# Shaping a minibinder for a Holliday junction resolvase

The target is a Holliday junction resolvase from Streptomycetaceae, or possibly one domain of it: MTIDDIARAHAQLDRALRTTAHVIVMPTGLRLMNSNERPHPRVRALRTKALREAAREMAMLADLPHLNRAHIYCHLRATNRARRDPGNWYPSAKACVDGLVDAGVLDDDDHTRVIGPDMRLAPEVVRGGQLVITLIELPS

The starting design is a minibinder of 68 residues: QSREQILLIDIRNKTLEIIYYAKKGDKKRVEKLIKEALRLFKKMGGSPEMKRIKKAFKKVFDSLLAKQ

The two are predicted to dock like this:
Amino acid sequence: MTIDDIARAHAQLDRALRTTAHVIVMPTGLRLMNSNERPHPRVRALRTKALREAAREMAMLADLPHLNRAHIYCHLRATNRARRDPGNWYPSAKACVDGLVDAGVLDDDDHTRVIGPDMRLAPEVVRGGQLVITLIELPS
Amino acid sequence: QSREQILLIDIRNKTLEIIYYAKKGDKKRVEKLIKEALRLFKKMGGSPEMKRIKKAFKKVFDSLLAKQ
């Protein structure tokens, strides 16, 4: 497999896209953190690190630009249709935003740079759950 | 119009996930995700541009699957 073949395929697809949405769909299969869970602190740290690293990698793969200021939404595609408070997944969303900072998409996650993440529930159902991070560029 | 663009966005996200797991060496997940991407390709129109996109990604997928 060559990196050139992958880049060429995405370039052809991207030329067909009319809009460049600032969206990261996190990989499935990552363990999400919920505020109601109480894993051992080392397990929580490992899950936080994994989400942060995955968000950094996805931002780089998606070629997200640097944004001076952004409003961030985080939509949860839950594992089933049970009623949920998406706010309980804020620790997972926070880890992902930290990954966007690591990737250089944002300079910092403080309120002068970032509004949100605003937690939402998506209509899609994904086994194990999945986060979708949307960044809306704000005037600076 | 927006339906074709939504499909292209879905394909882009799926192919990025495939590359993510290919870099991690998760062969089972790559195989599963490639099957999902191919189902999305079946929904694409037949224009020369769409055919080029399909061909380019099938070359990538064939290479990823051959490395098993």
């Amino acid at each position: 497999m060559t990196i050139d073949d992958i880049a060429r395929a995405h370039a052809q697809l991207d030329r067909a896209l009319r809009t460049t949405a600032h969206v990261i769909v996190m990989p499935t299969g990552l363990r999400l953190m919920n505020s109601n869970e109480r894993p051992h602190p080392r397990v929580r740290a490992l899950r936080t690190k994994a989400l942060r690293e995955a968000a950094r990698e996805m931002a780089m793969l998606a070629d997200l630009p640097h944004l001076n200021r952004a409003h961030i939404y985080c939509h949860l595609r839950a594992t089933n249709r049970a009623r949920r408070d998406p706010g309980n997944w804020y620790p997972s969303a926070k880890a992902c935003v930290d990954g966007l900072v690591d990737a250089g998409v944002l300079d910092d996650d403080d309120h002068t740079r970032v509004i949100g993440p605003d937690m939402r529930l998506a209509p899609e159902v994904v086994r194990g759950g999945q986060l979708v991070i949307t960044l809306i560029e704000l005037p600076s | 119009q927006s339906r074709e663009q939504i499909l292209l966005i879905d394909i882009r996200n799926k192919t990025l996930e495939i590359i993510y797991y290919a870099k991690k060496g998760d062969k089972k997940r790559v195989e599963k995700l490639i099957k999902e991407a191919l189902r999305l390709f079946k929904k694409m129109g037949g224009s020369p541009e769409m055919k080029r996109i399909k061909k380019a990604f099938k070359k990538v997928f064939d290479s990823l699957l051959a490395k098993q």

The site includes a target helix bearing His10, Leu13, Asp14 and Leu17, a strand and loop running from Val25 to Thr28, and another helix bearing Glu57, Met58 and Leu61. The binder meets it with helices 1 and 3.

Every structure and binding outcome here comes from computation, and none from measurement. Each variant is built from and compared with the incumbent, the best design so far, which at first is the starting design.

## 1. Ala56Asp

With Ala56Asp in helix 3, predicted binding is weaker. Alanine rests against target Ala9, whereas aspartate hydrogen-bonds to target Gln12. Binder Gln5 also loses its bonds to the target backbone. The new polar contact apparently does not repay these losses, and the starting design stays.

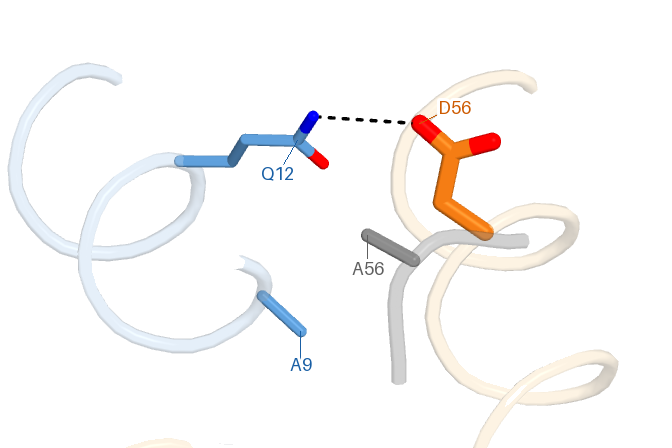
Ala56Asp, with the old side chain in gray, the new one in orange, and target Ala9 and Gln12 in blue. Here and below, any dashes link polar atoms that lie close in one sampled model; the text follows the consensus of the predictions, so the two can differ.

## 2. Leu8Phe, Arg12Tyr and Ile19Met

Combining Leu8Phe, Arg12Tyr and Ile19Met in helix 1 makes predicted binding much weaker. Both rings touch more of the target, but tyrosine replaces arginine's salt bridge to target Asp14 with a hydrogen bond and drops the backbone bond to target Ala62. Methionine loses target Ile6. The missing charge is a plausible cause, though no change is isolated.

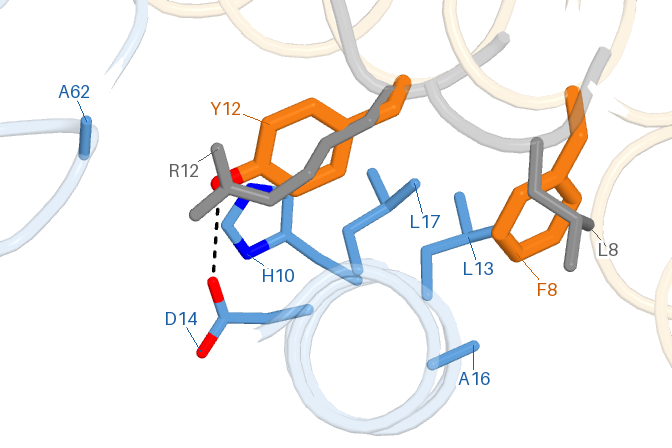
Arg12Tyr and Leu8Phe beside target Leu13, Asp14, Leu17 and Ala62.

## 3. Gln5Glu, Tyr20Phe and Lys24His

The variant with Gln5Glu, Tyr20Phe and Lys24His, all in helix 1, is predicted to bind more weakly. Phenylalanine keeps tyrosine's packing partners. Glutamate, however, loses glutamine's bonds to the backbone of target Ala16 and Arg18, and histidine offers target Glu57 a hydrogen bond in place of a salt bridge. These polar losses are the likelier explanation.

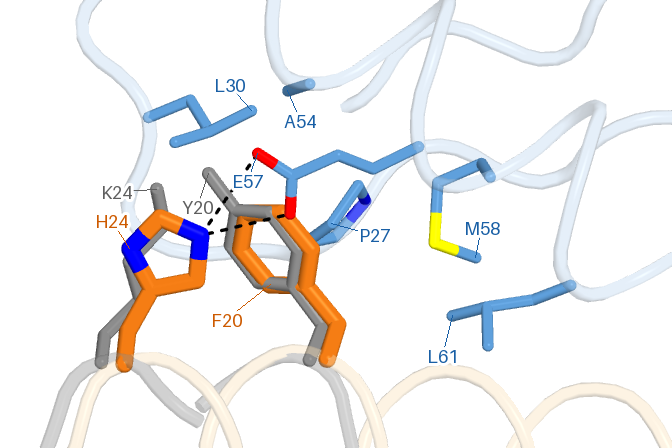
Tyr20Phe and Lys24His with target Pro27, Ala54, Glu57 and Met58.

## 4. Leu8Val, Thr15Val and Tyr20Phe

Predicted binding is far weaker with Leu8Val, Thr15Val and Tyr20Phe. The shorter binder Val8 no longer reaches target Ala16 and Leu17, and binder Val15 lacks the hydroxyl that bonds to target His10. Phenylalanine again preserves the ring's contacts, so suspicion falls on the valines.

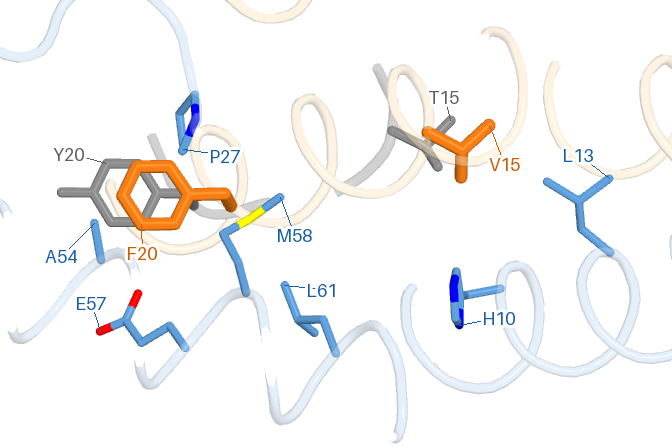
Tyr20Phe and Thr15Val among target His10, Leu13, Pro27 and Met58.

## 5. Gln5Trp, Glu49Leu and Leu64Trp

Together, Gln5Trp, Glu49Leu and Leu64Trp greatly weaken predicted binding. Binder Trp5 still lies against target Leu17 but makes neither of glutamine's backbone bonds. In binder helix 3, Leu49 and Trp64 merely retain the contacts with target Ala16 and Met1. The extra hydrophobic surface finds no new partners.

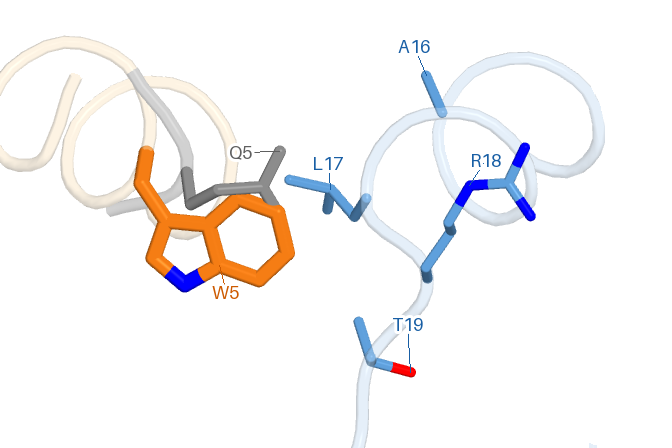
Gln5Trp next to target Ala16, Leu17, Arg18 and Thr19.

## 6. Glu49Tyr

Glu49Tyr alone is predicted to bind much more weakly. Both side chains touch target Ala16, so the local contacts do not explain the result. Binder Gln5 loses its backbone bonds to the target, which may mean that the ring disturbs the fit indirectly.

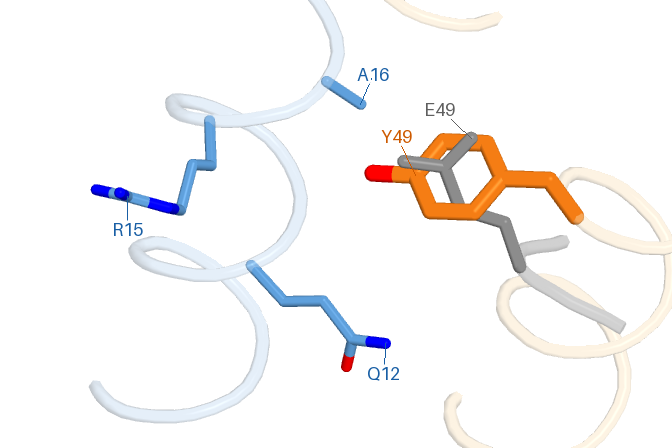
Glu49Tyr near target Gln12, Arg15 and Ala16.

## 7. Thr15Ile

Thr15Ile leaves predicted binding far weaker. Threonine hydrogen-bonds to target His10, while isoleucine only grazes target Ile6 and His10. Taken with the valine in variant 4, this suggests that a small polar side chain suits the space beside the histidine better than a purely hydrophobic one.

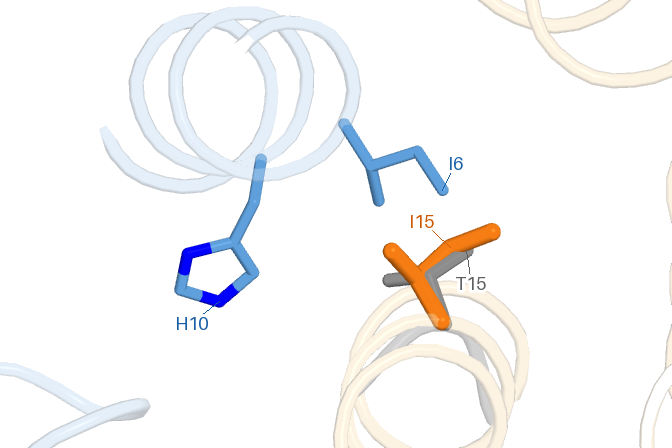
Thr15Ile with target Ile6 and His10.

## 8. Gln5Glu

On its own, Gln5Glu gives much weaker predicted binding. Glutamate makes no lasting contact with the target. Although similar in shape to glutamine, it lacks the amide that can donate hydrogen bonds to backbone carbonyls, a likely reason it lets go of target Ala16 and Arg18.

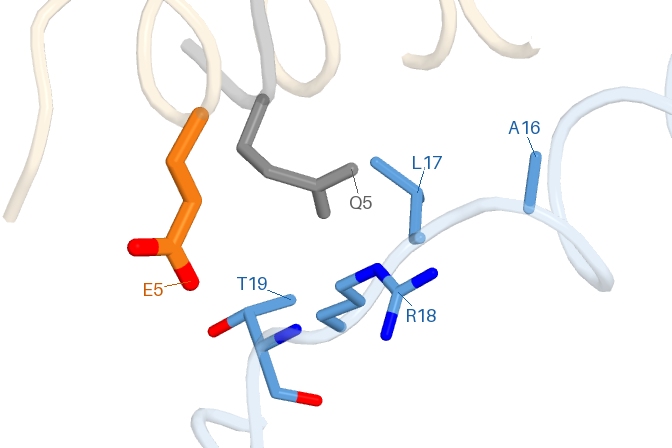
Gln5Glu beside the target stretch from Ala16 to Thr19.

## 9. Ile19Asp, Glu49Asp and Phe57Arg

With Ile19Asp, Glu49Asp and Phe57Arg, the design is predicted to bind far more weakly. Phenylalanine in helix 3 covers target Ala9, His10 and Leu13, and arginine holds none of them. Binder Asp19 loses target Ile6, and binder Asp49 loses target Ala16. Putting charges in place of two hydrophobic contacts probably costs much of the packing.

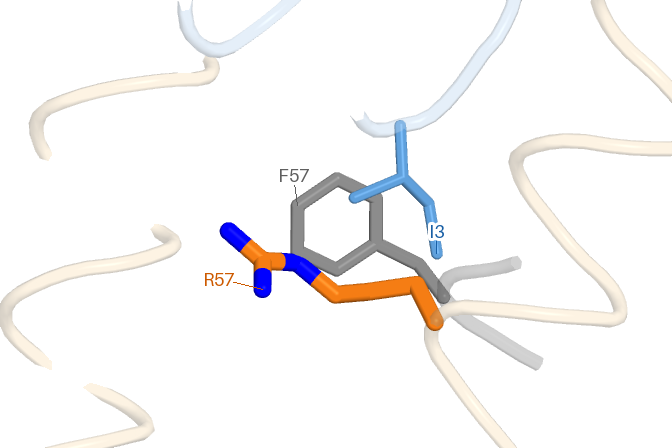
Phe57Arg and target Ile3, with the old binder superimposed on the new pose.

## 10. Arg12His

Predicted binding is much weaker after Arg12His. Histidine hydrogen-bonds to target His10 and lies along that helix, but the salt bridge to target Asp14 and the backbone bond to target Ala62 disappear. As with tyrosine, added packing seems a poor substitute for arginine's reach and charge.

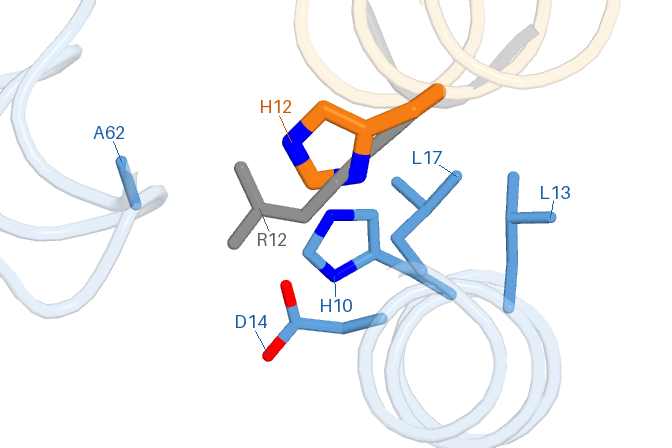
Arg12His among target His10, Leu13, Asp14, Leu17 and Ala62.

## 11. Arg12Glu, Lys24Tyr and Ser63Gly

The combination of Arg12Glu, Lys24Tyr and Ser63Gly is predicted to bind far more weakly. The binder cannot be placed reliably, so its new contacts are unknown. The changes remove the positive partners of target Asp14 and Glu57, along with the serine that bonds to target Met1. Repulsion between the new glutamate and target Asp14 may contribute.

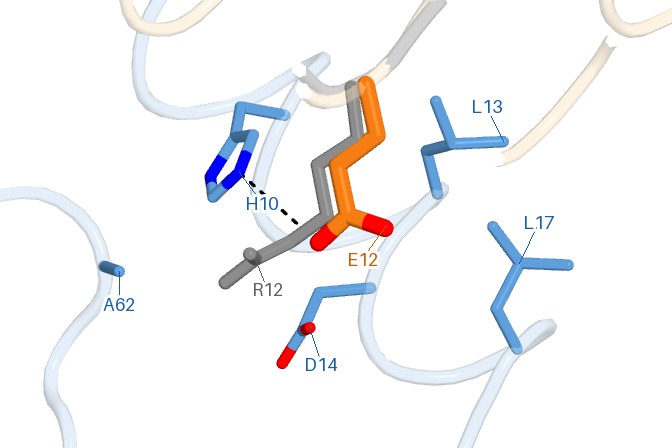
Arg12Glu shown with target His10, Leu13, Asp14, Leu17 and Ala62.

## 12. Leu8Ala

Leu8Ala weakens predicted binding sharply. Leucine sits against target Ala16 and Leu17, whereas alanine only brushes target Leu13, and binder Gln5 loses both backbone bonds. Leucine may help seat this end of helix 1 in the starting design, since the valine and phenylalanine variants lose those bonds too.

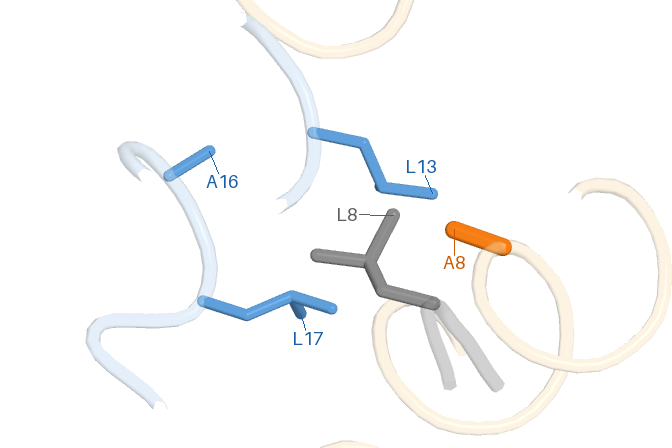
Leu8Ala near target Leu13, Ala16 and Leu17.

## 13. Gln5Asn, Arg52Asn and Val60Leu

Predicted binding is weaker with Gln5Asn, Arg52Asn and Val60Leu. Binder Asn5 keeps an amide but, one carbon shorter, apparently cannot reach the target backbone. In binder helix 3, Asn52 gives up a marginal contact with target Gln12, and Leu60 keeps target Ile6 but loses target Asp5. The three effects cannot be separated.

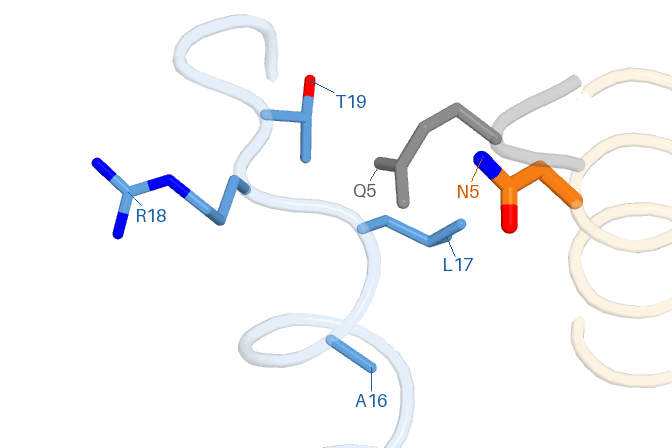
Gln5Asn alongside target Ala16, Leu17, Arg18 and Thr19.

## 14. Gln5Leu

The Gln5Leu variant is predicted to bind much more weakly. Leucine retains contact with target Leu17, but its side chain cannot form hydrogen bonds. All the replacements tried here suggest that glutamine's length and amide matter together. The starting design remains the incumbent.

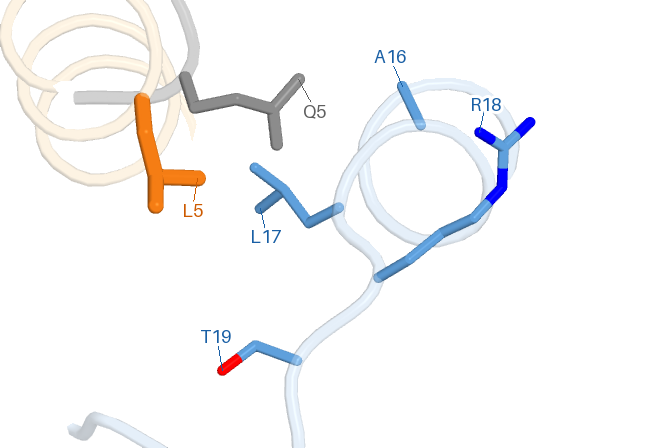
Gln5Leu with the target segment from Ala16 to Thr19.

## 15. Glu17Leu

With Glu17Leu in helix 1, the design is predicted to bind more tightly. Glutamate touches target Pro27 and hydrogen-bonds to target Thr28, whereas leucine settles among target Val25, Pro27 and Met58. Binder Tyr21 and Arg29 make new bonds to target Thr28. Leucine probably suits this hydrophobic patch and avoids the cost of partly burying a charge. This variant becomes the incumbent.

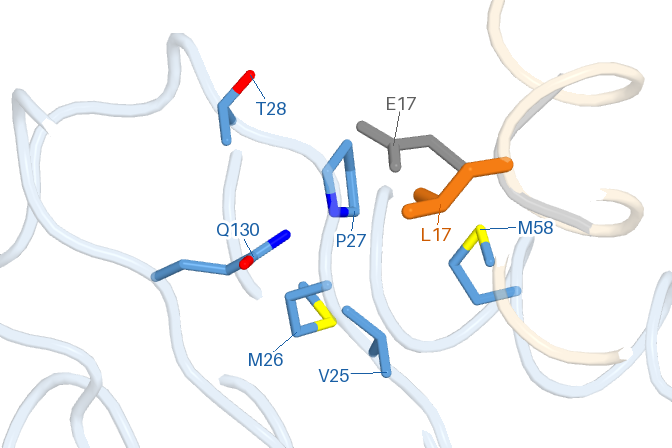
Glu17Leu among target Val25, Pro27, Thr28 and Met58.

## 16. Ile6Arg, Tyr20Phe and Phe57Tyr

Adding Ile6Arg, Tyr20Phe and Phe57Tyr makes predicted binding stronger. Binder Tyr57 stays against target His10 and Leu13, loses target Ala9 and gains a hydrogen bond to the histidine. Binder Phe20 trades target Leu61 for Ala54, while binder position 6 has no persistent contact before or after.

Elsewhere, binder Arg12 gains backbone bonds to target Ala21 and Val23, and binder Gln5 loses part of its hold. No single change can be credited, and all three pass into the new incumbent.

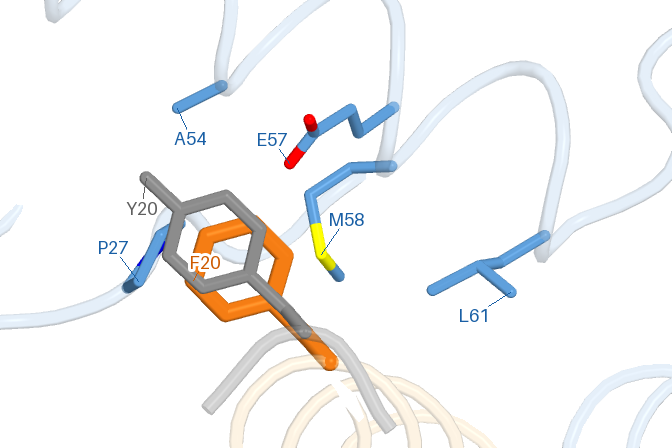
Tyr20Phe beside target Pro27, Ala54, Glu57, Met58 and Leu61.

## 17. Leu16Met, Lys24Asn and Leu64Trp

Leu16Met, Lys24Asn and Leu64Trp together give far weaker predicted binding. Methionine in helix 1 loses target Leu61, and tryptophan shifts from target Ile6 to Met1. Asparagine drops the salt bridge to target Glu57, although binder Lys23 takes it up. Binder Arg12 also loses its two new backbone bonds, so the cost may be spread across the interface. The incumbent stands.

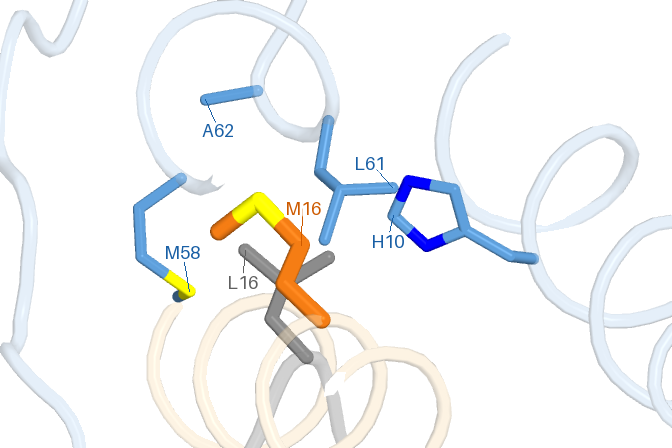
Leu16Met with target His10, Met58, Leu61 and Ala62.

## 18. Thr15His, Phe20Ser and Tyr57Arg

The variant carrying Thr15His, Phe20Ser and Tyr57Arg is predicted to bind much more weakly. Serine touches only target Leu61, vacating the surface around target Pro27 and Met58, and neither the new histidine nor the arginine retains target His10. The binder shifts and forms salt bridges elsewhere, which apparently cannot make up for the lost packing. These changes are not kept.

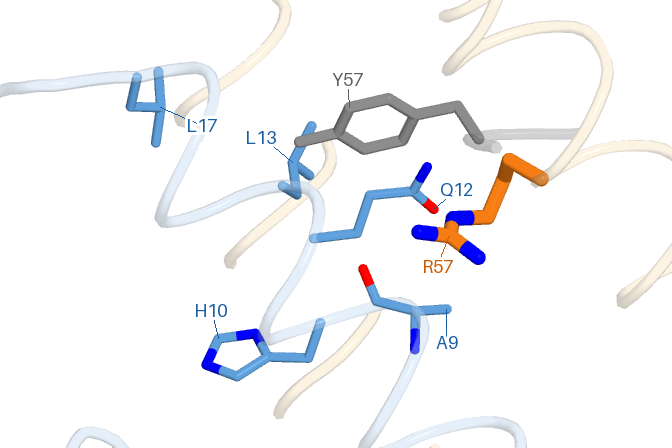
Tyr57Arg near target Ala9, His10, Gln12, Leu13 and Leu17.

## The resulting design

The best design is variant 16, which carries Ile6Arg, Glu17Leu, Tyr20Phe and Phe57Tyr: QSREQRLLIDIRNKTLLIIFYAKKGDKKRVEKLIKEALRLFKKMGGSPEMKRIKKAYKKVFDSLLAKQ

It is predicted to bind far more tightly than the starting design, and its interface is modelled with confidence.

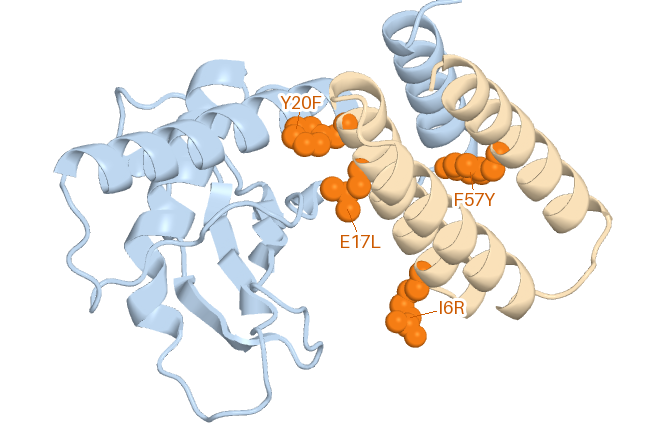
The final complex, with the target in pale blue, the binder in pale orange and the side chains changed from the start as orange spheres.

## What this target wants from a binder

The predictions favor a hydrophobic face on binder helix 1, made of Leu16, Leu17, Ile19 and Phe20, covering target Val25, Pro27, Met58 and Leu61. Leucine at binder position 17 is the one gain traced to a single change. Binder positions 20 and 57 appear to need aromatic rings, and tyrosine at 57 can also hydrogen-bond to target His10.

Around this core, the predictions favor specific polar side chains on the binder: Arg12 for target Asp14 and the nearby backbone, Gln5 for the backbone of target Arg18, a small Thr15 beside target His10, Tyr21 for target Thr28, and Lys24 for target Glu57.

They disfavor removing the positive charge at binder position 12, replacing Gln5 or Thr15, and putting charges at 19 or 57. Shortening binder Leu8 is costly at least in the starting design, and extra bulk at binder positions 49 and 64 appears only in variants with weaker predicted binding. Added hydrophobic surface seems to pay where it meets a hydrophobic patch and leaves the target's polar groups with partners.